Mutations in a minibinder designed against a Microbacterium ArsR family transcriptional regulator

The target was an ArsR family transcriptional regulator from Microbacterium.

Target sequence: MSAHEDKDESDDLVFKALASATRRRILDILKAESCSTGRLCEQFPDLDRTTVLQHLRVLERAELVTGRRVGRERRLALAPLPIKRIHDRWIGEYARAAVELLDSL

Starting binder sequence: SIEENAGSERDLLDALMARAVARVGALERLRASGKVSPSSAEYKRVYAAAKDAVREFVDQIKWVNGMLGIDSSFLDRLQ

The predicted pose of the binder on its target:
Amino acid sequence: MSAHEDKDESDDLVFKALASATRRRILDILKAESCSTGRLCEQFPDLDRTTVLQHLRVLERAELVTGRRVGRERRLALAPLPIKRIHDRWIGEYARAAVELLDSL
Amino acid sequence: SIEENAGSERDLLDALMARAVARVGALERLRASGKVSPSSAEYKRVYAAAKDAVREFVDQIKWVNGMLGIDSSFLDRLQ
Repeated sequence: MSAHEDKDESDDLVFKALASATRRRILDILKAESCSTGRLCEQFPDLDRTTVLQHLRVLERAELVTGRRVGRERRLALAPLPIKRIHDRWIGEYARAAVELLDSL
Repeated sequence: SIEENAGSERDLLDALMARAVARVGALERLRASGKVSPSSAEYKRVYAAAKDAVREFVDQIKWVNGMLGIDSSFLDRLQ
């Protein structure tokens, strides 16, 4: 088993985690401000708590969200390093294509 | 379930890019034909569809860059 294969699995978790609009919204909220799980759930009144917690588990497995105990609550924070890891080899081709498409409008 | 929402951000960006390419291609073919004025309803519909597809593609790239604090103002060219 090579380090390349382990890295591919970790990257796949990140790509999967980012594919959901709900999970991207969670990341937007945490980018602006870390908050408790309870406060996060309040931002999704159309979803039950169990559904929000399932999204959080996906994000935590991808290491995009971290949690720590502060008193009796669990505080959540954005951890953007996994996005940075994939960004340099992934986003550049899309950015170049976007510039070309904008020039053609 | 959560798994029904699962996919790959790579697949999302590929799909957004493909749609933007297709719609800009339609606009370019319309322009090259010389048969339709930019003021016509047909031209405006094709242009609007292309612009919307490019905007959605650009917005997703900007979202990714925004998570890292990377400036994407070079993409701010839609009116």

All structures and effects described here came from computational prediction rather than measurement.

(1) The starting design, the first parent, received M67L in helix 2, where Met67 lay against target Leu27, Asp28, Lys31 and Ile83. Upon this mutation, the complex was predicted to form far less readily, and the parent was kept. Leu67 retained only Lys31 and Ile83, suggesting that a shorter, branched side chain fitted this patch less well than flexible methionine in this design.

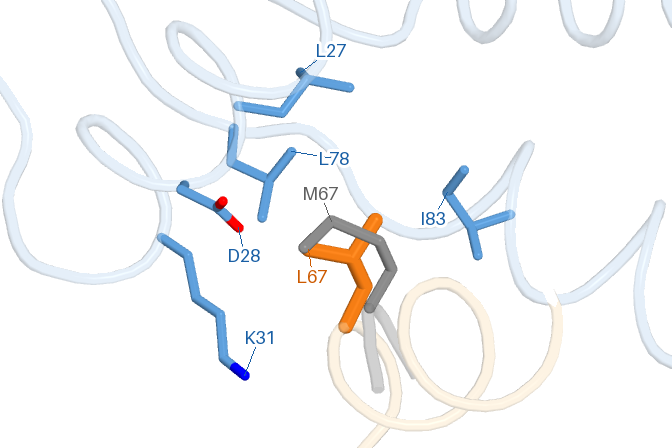
M67L, with the old side chain in gray, the new in orange, and target Leu27, Asp28, Lys31, Leu78 and Ile83 in blue. Only one of the repeated predictions is pictured each time, with dashes for its possible hydrogen bonds; the discussion ignores those that don't recur across predictions.

(2) L12I was combined with R77K. Binder Leu12, in helix 1, grazed target Arg24, while Arg77, in the C-terminal loop, contacted target Leu102 and formed a salt bridge with Asp103. Relative to the parent, the pair seemed to disfavor complex formation in the model and was dropped. Lys77 kept both partners and Ile12 met target Ala19, but binder Glu9 and Leu13 lost target Trp90. A shift in helix 1 may have been responsible, although neither mutation was tested alone.

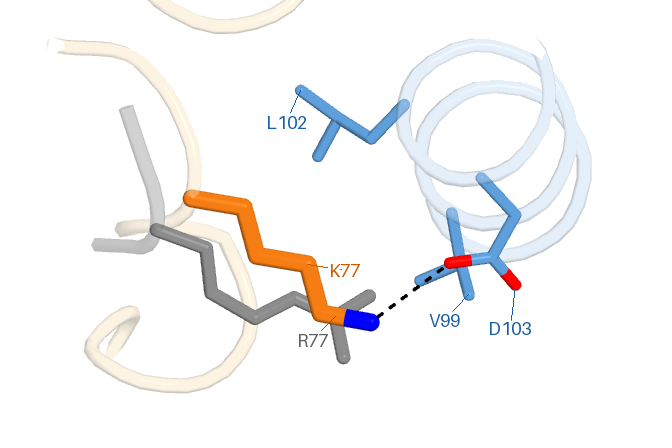
R77K, with target Val99, Leu102 and Asp103.

(3) D52E lengthened a helix 2 residue that had no persistent target contact. For this mutation, binding was expected to hold about level, and the parent stayed. Glu52 also found no partner, consistent with a conservative change outside the interface.

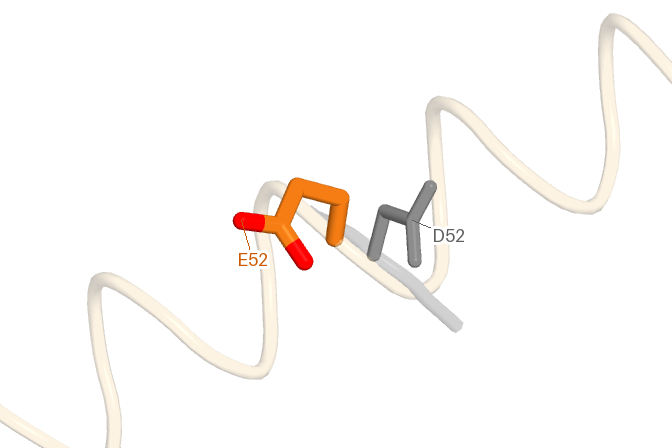
D52E, with no target residue near enough to be drawn.

(4) E9N was paired with G66F. Binder Glu9, in helix 1, touched target Phe15, Leu18 and Trp90, with a backbone hydrogen bond to Phe15 and a salt bridge to Arg24. The backbone of Gly66, in helix 2, hydrogen-bonded to target Lys31. Predicted binding showed a large loss relative to the parent, and both mutations were discarded. The backbone bonds survived and Phe66 rested on Lys31, but Asn9 lost Arg24 and Trp90. Poorer coverage of Trp90 and added bulk at position 66 could each have contributed.

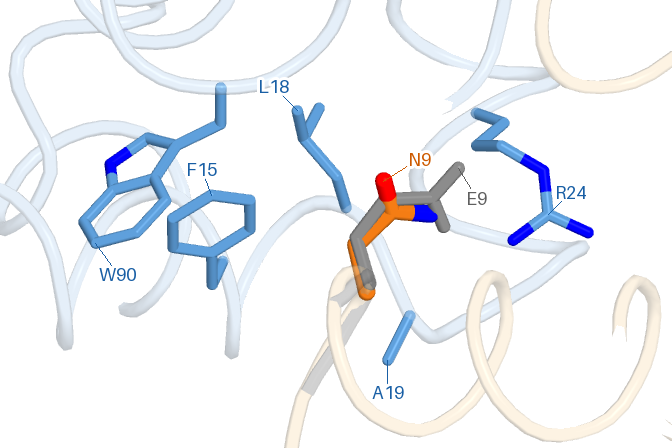
E9N, with target Phe15, Leu18, Ala19, Arg24 and Trp90.

(5) G66Y alone replaced the binder glycine whose backbone bonded to target Lys31. This variant's predicted engagement with the target faded, so glycine was retained. Tyr66 kept the bond and leaned on Lys31, while binder Trp63 lost its packing against target Asp28. An aromatic ring here may have disturbed neighboring contacts, which would also fit variant 4.

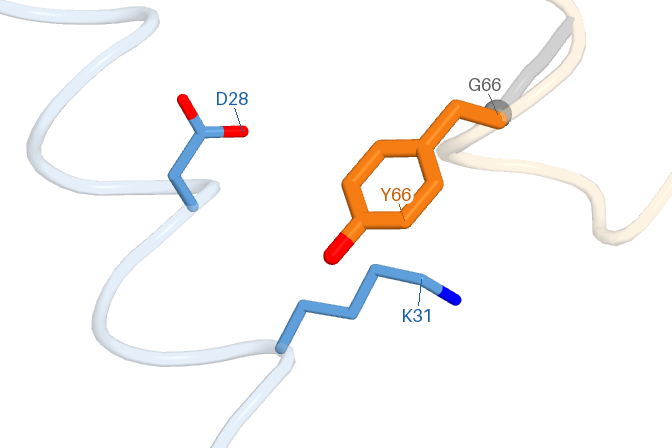
G66Y, with target Asp28 and Lys31.

(6) E9V replaced the binder glutamate that lay among target Phe15, Leu18 and Trp90 and paired with Arg24. Upon this mutation, the complex was predicted to form more readily, and the variant became the parent. Val9 gave up the salt bridge but preserved the nonpolar contacts and the backbone bond to Phe15. This largely hydrophobic site probably suited valine better than a carboxylate, which is costly to remove from water.

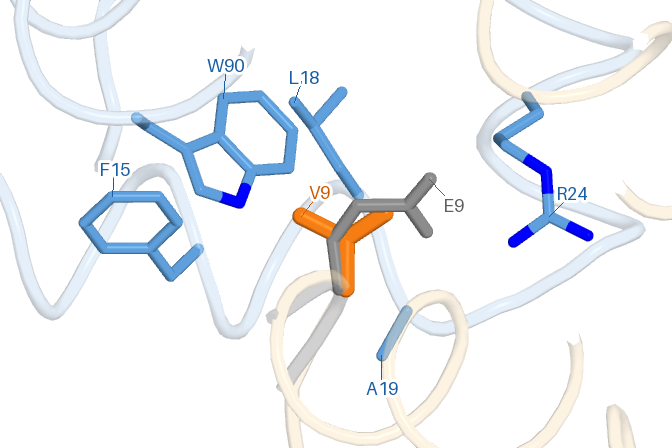
E9V, with target Phe15, Leu18, Ala19, Arg24 and Trp90.

(7) E28Y and L78Y were made together. Binder Glu28, in helix 1, hydrogen-bonded to target Ser104, and binder Leu78, in the C-terminal loop, touched target Leu102. Relative to the parent, the pair seemed to leave modelled complex formation unaffected and was not adopted. Tyr28 lay against Ser104, Tyr78 only brushed target Asp103, and binder Lys51 gained contact with target Leu105. The new packing may have offset the lost interactions.

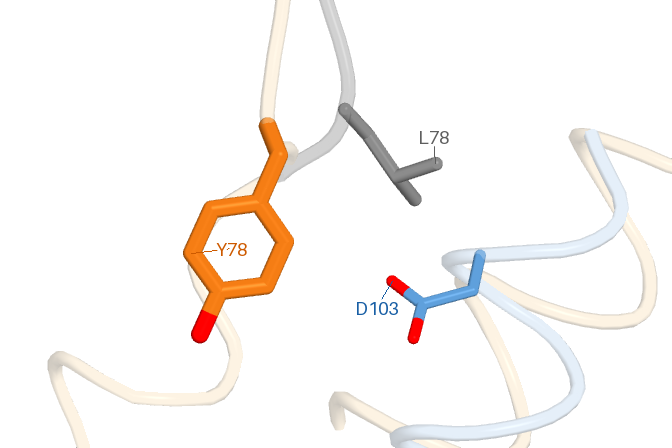
L78Y, with target Asp103 and the old binder superimposed on the new pose.

(8) M67L was made again, now alongside Val9, with binder Met67 still spanning target Leu27, Asp28, Lys31 and Ile83. The model expected binding to fall steeply, and methionine stayed. Leu67 held Leu27 this time but again missed Asp28, and binder Gln60 lost its packing against target Arg24. The repeated result suggested that hydrophobicity alone was insufficient at this position.

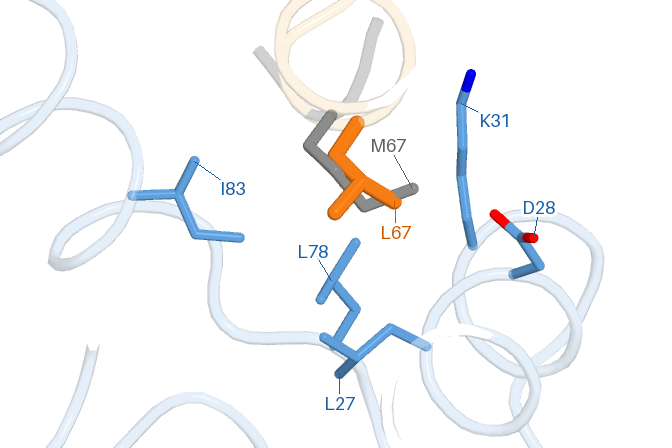
M67L, with target Leu27, Asp28, Lys31, Leu78 and Ile83.

(9) E3D and E28N shortened two binder glutamates. Glu3, in the N-terminal loop, formed a salt bridge with target Arg24 in this parent, and Glu28 hydrogen-bonded to target Ser104. When binding was computed, the result was parity with the parent, which was kept. Asp3 maintained the salt bridge, whereas Asn28 scarcely reached Ser104. Either acid apparently served at position 3, and the Ser104 bond seemed dispensable.

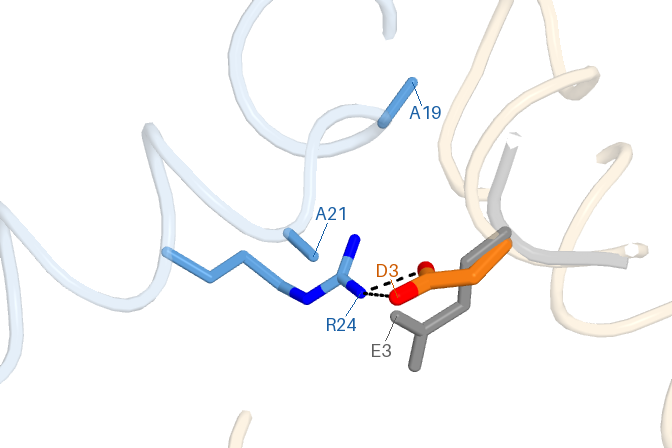
E3D, with target Ala19, Ala21 and Arg24.

(10) L27F was combined with V64A. Binder Leu27, in helix 1, grazed target Leu105, and Val64, in helix 2, contacted target Trp90 and Ile91. The variant's predicted engagement remained steady, and neither mutation was carried forward. Phe27 settled against Leu105 and Ala64 kept both partners, while binder Arg31 lost its hydrogen bond to the Leu105 backbone. Both positions may have been tolerant, or opposing effects may have cancelled.

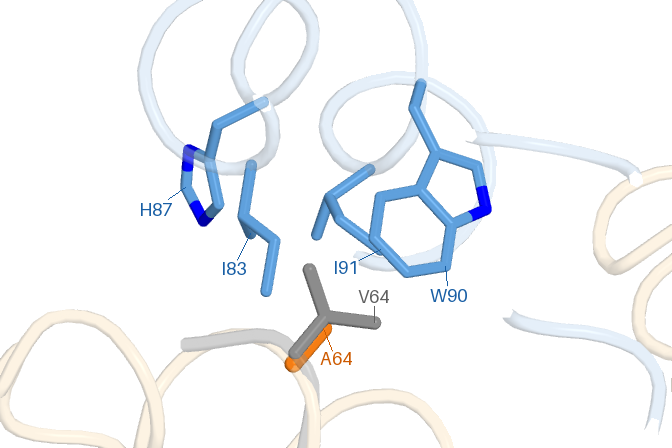
V64A, with target Ile83, His87, Trp90 and Ile91.

(11) E3L replaced the binder acid paired with target Arg24. Upon this mutation, the modelled complex formed less readily, and Glu3 was retained. Leu3 made no lasting target contact. Together with the tolerance of aspartate in variant 9, this suggested that the negative charge was what mattered here.

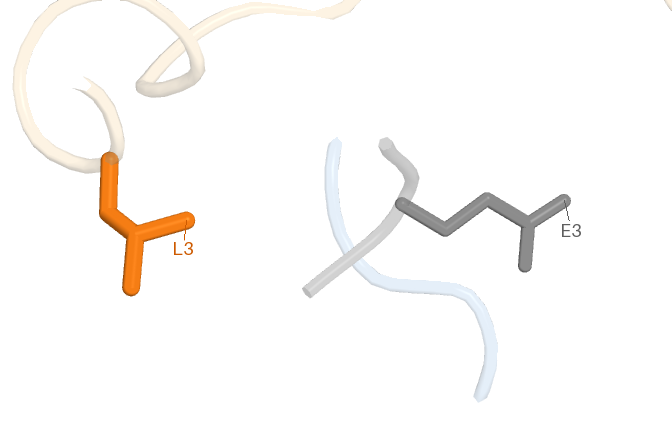
E3L, with the old binder superimposed on the new pose and no target residue near enough to be drawn.

(12) D14Y was paired with W63K. Binder Asp14, in helix 1, touched and hydrogen-bonded to target Tyr94, close to the similarly charged Glu93. Binder Trp63, in helix 2, lay against target Leu18, Arg24, Leu27 and Asp28 and hydrogen-bonded to Asp28. Relative to the parent, the pair was predicted to disfavor complex formation strongly and was rejected. Lys63 had no stable partner, Tyr14 hardly reached Tyr94, and binder Val9 lost its backbone bond to target Phe15. Removal of the broad indole ring was a plausible cause, though its effect was not separated from that of D14Y.

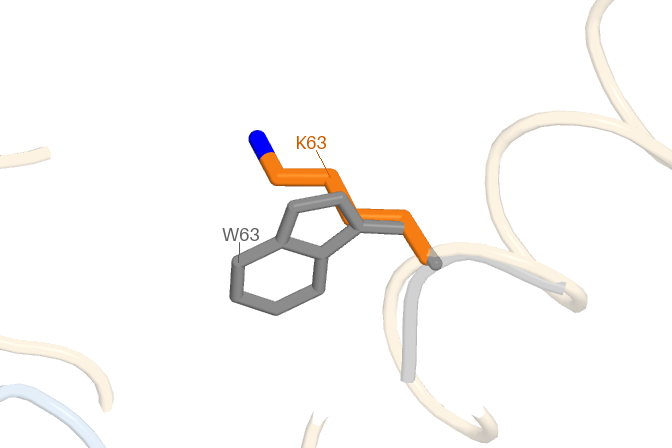
W63K, with the old binder superimposed on the new pose and no target residue near enough to be drawn.

(13) M67I placed a beta-branched residue where binder Met67 contacted target Leu27, Asp28, Lys31 and Ile83. For this mutation, binding was expected to fall sharply, and the parent was unchanged. Ile67 touched only Leu27 and Ile83. In this background, isoleucine apparently lacked the reach to cover the patch.

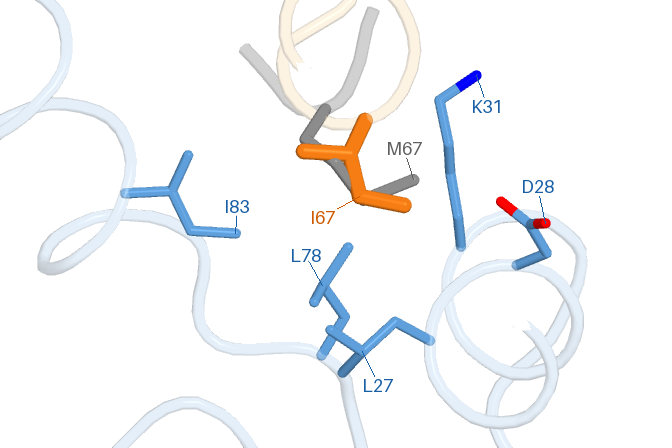
M67I, with target Leu27, Asp28, Lys31, Leu78 and Ile83.

(14) L68H and L78E replaced two binder leucines with polar residues. Leu68, in helix 2, rested on target Ile83, Lys84 and His87, and binder Leu78 on target Leu102. Computed binding showed a loss relative to the parent, so both leucines stayed. His68 kept the same neighbors, while Glu78 had no persistent contact. Either a poorer hydrophobic match at position 68 or the lost Leu102 contact could have accounted for the result.

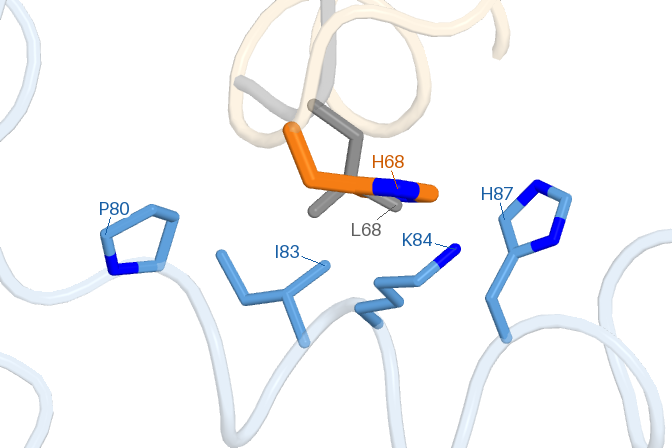
L68H, with target Pro80, Ile83, Lys84 and His87.

(15) G7K was combined with V9F. Binder Gly7, in the N-terminal loop, grazed target Lys16 and Ala19, and binder Val9 contacted target Phe15, Leu18 and Trp90. The variant's predicted engagement intensified, and it became the parent. Lys7 remained peripheral, whereas Phe9 kept the valine's interactions and also reached target Arg24. Binder Val64 exchanged target Trp90 and Ile91 for His87. Fuller occupation of the hydrophobic site was a likely explanation, although a contribution from G7K could not be excluded.

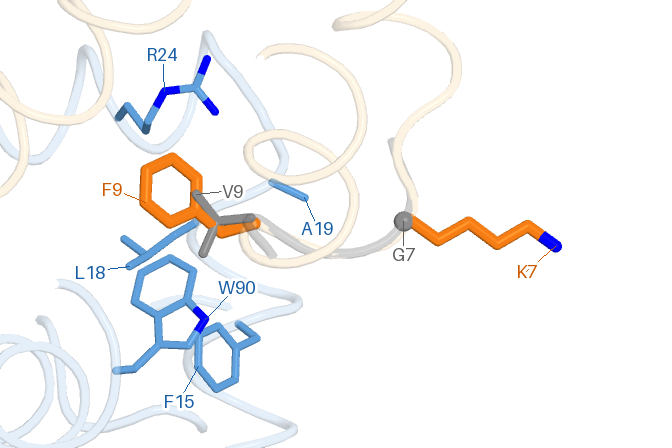
V9F and G7K, with target Phe15, Leu18, Ala19, Arg24 and Trp90.

(16) K51N altered a helix 2 lysine that lightly touched target Leu105. Upon this mutation, the complex was predicted to form about as readily, and the parent was kept. Asn51 packed against Leu105, and binder Ile61 and Ile70 gained target Ala95 and His87, respectively. Binder Phe9 lost target Arg24, however, and binder Arg77 lost its salt bridge to target Asp103. These changes may have balanced.

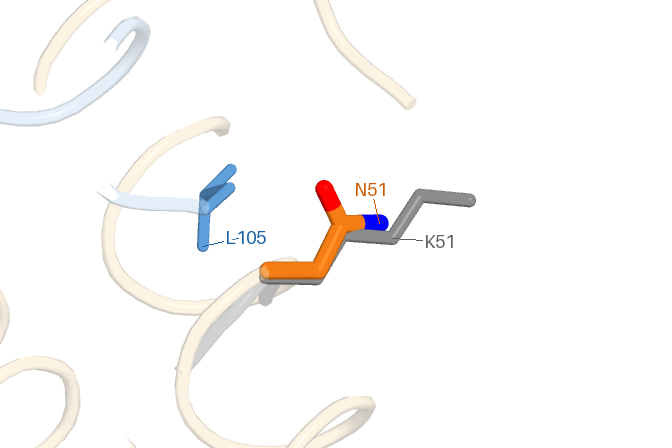
K51N, with target Leu105.

(17) Q60A and M67I were combined in helix 2. Binder Gln60 hydrogen-bonded to target Arg24, and Met67 contacted target Leu27, Asp28, Lys31 and Ile83. Relative to the parent, the pair seemed to leave predicted complex formation unaffected and was not adopted. Ala60 had no steady partner, while Ile67 touched target Leu27, Lys31, Leu78 and Ile83. This broader coverage might explain the contrast with variant 13, but whether it arose from Q60A or the inherited G7K and V9F was unresolved.

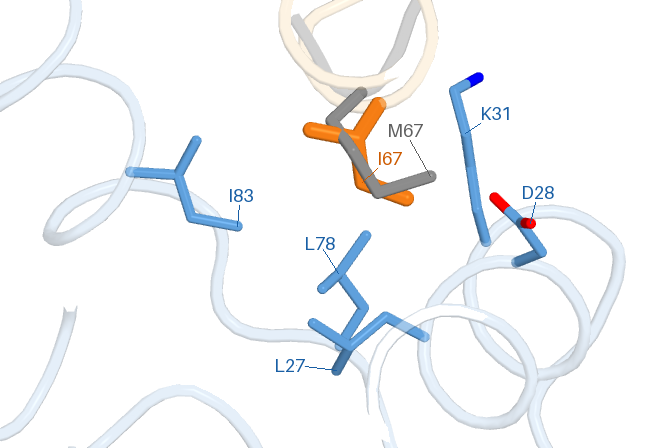
M67I, with target Leu27, Asp28, Lys31, Leu78 and Ile83.

The best design overall was variant 15, which differed from the start by G7K and E9F. It was predicted to bind far better than the starting design, and its interface was modelled with confidence.

Final binder sequence: SIEENAKSFRDLLDALMARAVARVGALERLRASGKVSPSSAEYKRVYAAAKDAVREFVDQIKWVNGMLGIDSSFLDRLQ

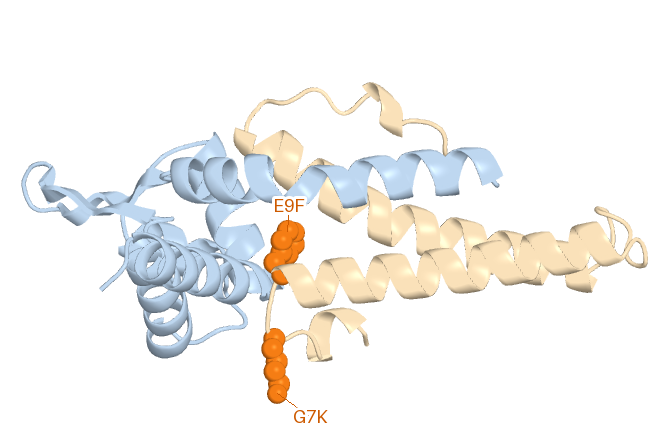
The final complex, with the target in pale blue, the binder in pale orange, and side chains that differ from the start as orange spheres.

The predictions favored a largely hydrophobic interface with polar contacts alongside. Binder Leu13, Met17, Val21, Val24, Val54, Phe57, Val58 and Ile61, none of them varied, covered the target's C-terminal stretch from Trp90 to Leu105. At binder position 9, the preference was for a nonpolar side chain against target Phe15, Leu18 and Trp90, with the backbone bond to Phe15 intact. Valine improved on glutamate, and phenylalanine, introduced with Lys7, did better still. The predictions also favored an acid at binder position 3 for target Arg24. Methionine was the most dependable residue at position 67, across target Leu27, Asp28, Lys31 and Ile83. Paired mutations gave less direct support for keeping binder Trp63, Asp14, Leu68 and Leu78.

Binder positions 27, 28, 51, 52, 60 and 64 accepted the substitutions tried, mostly in pairs, without predicted benefit. The predictions argued against leucine at position 3, aromatic residues in place of Gly66, and polar residues at both 68 and 78. They also disfavored branched replacements for Met67, which were tolerated only as isoleucine alongside Ala60, Lys7 and Phe9.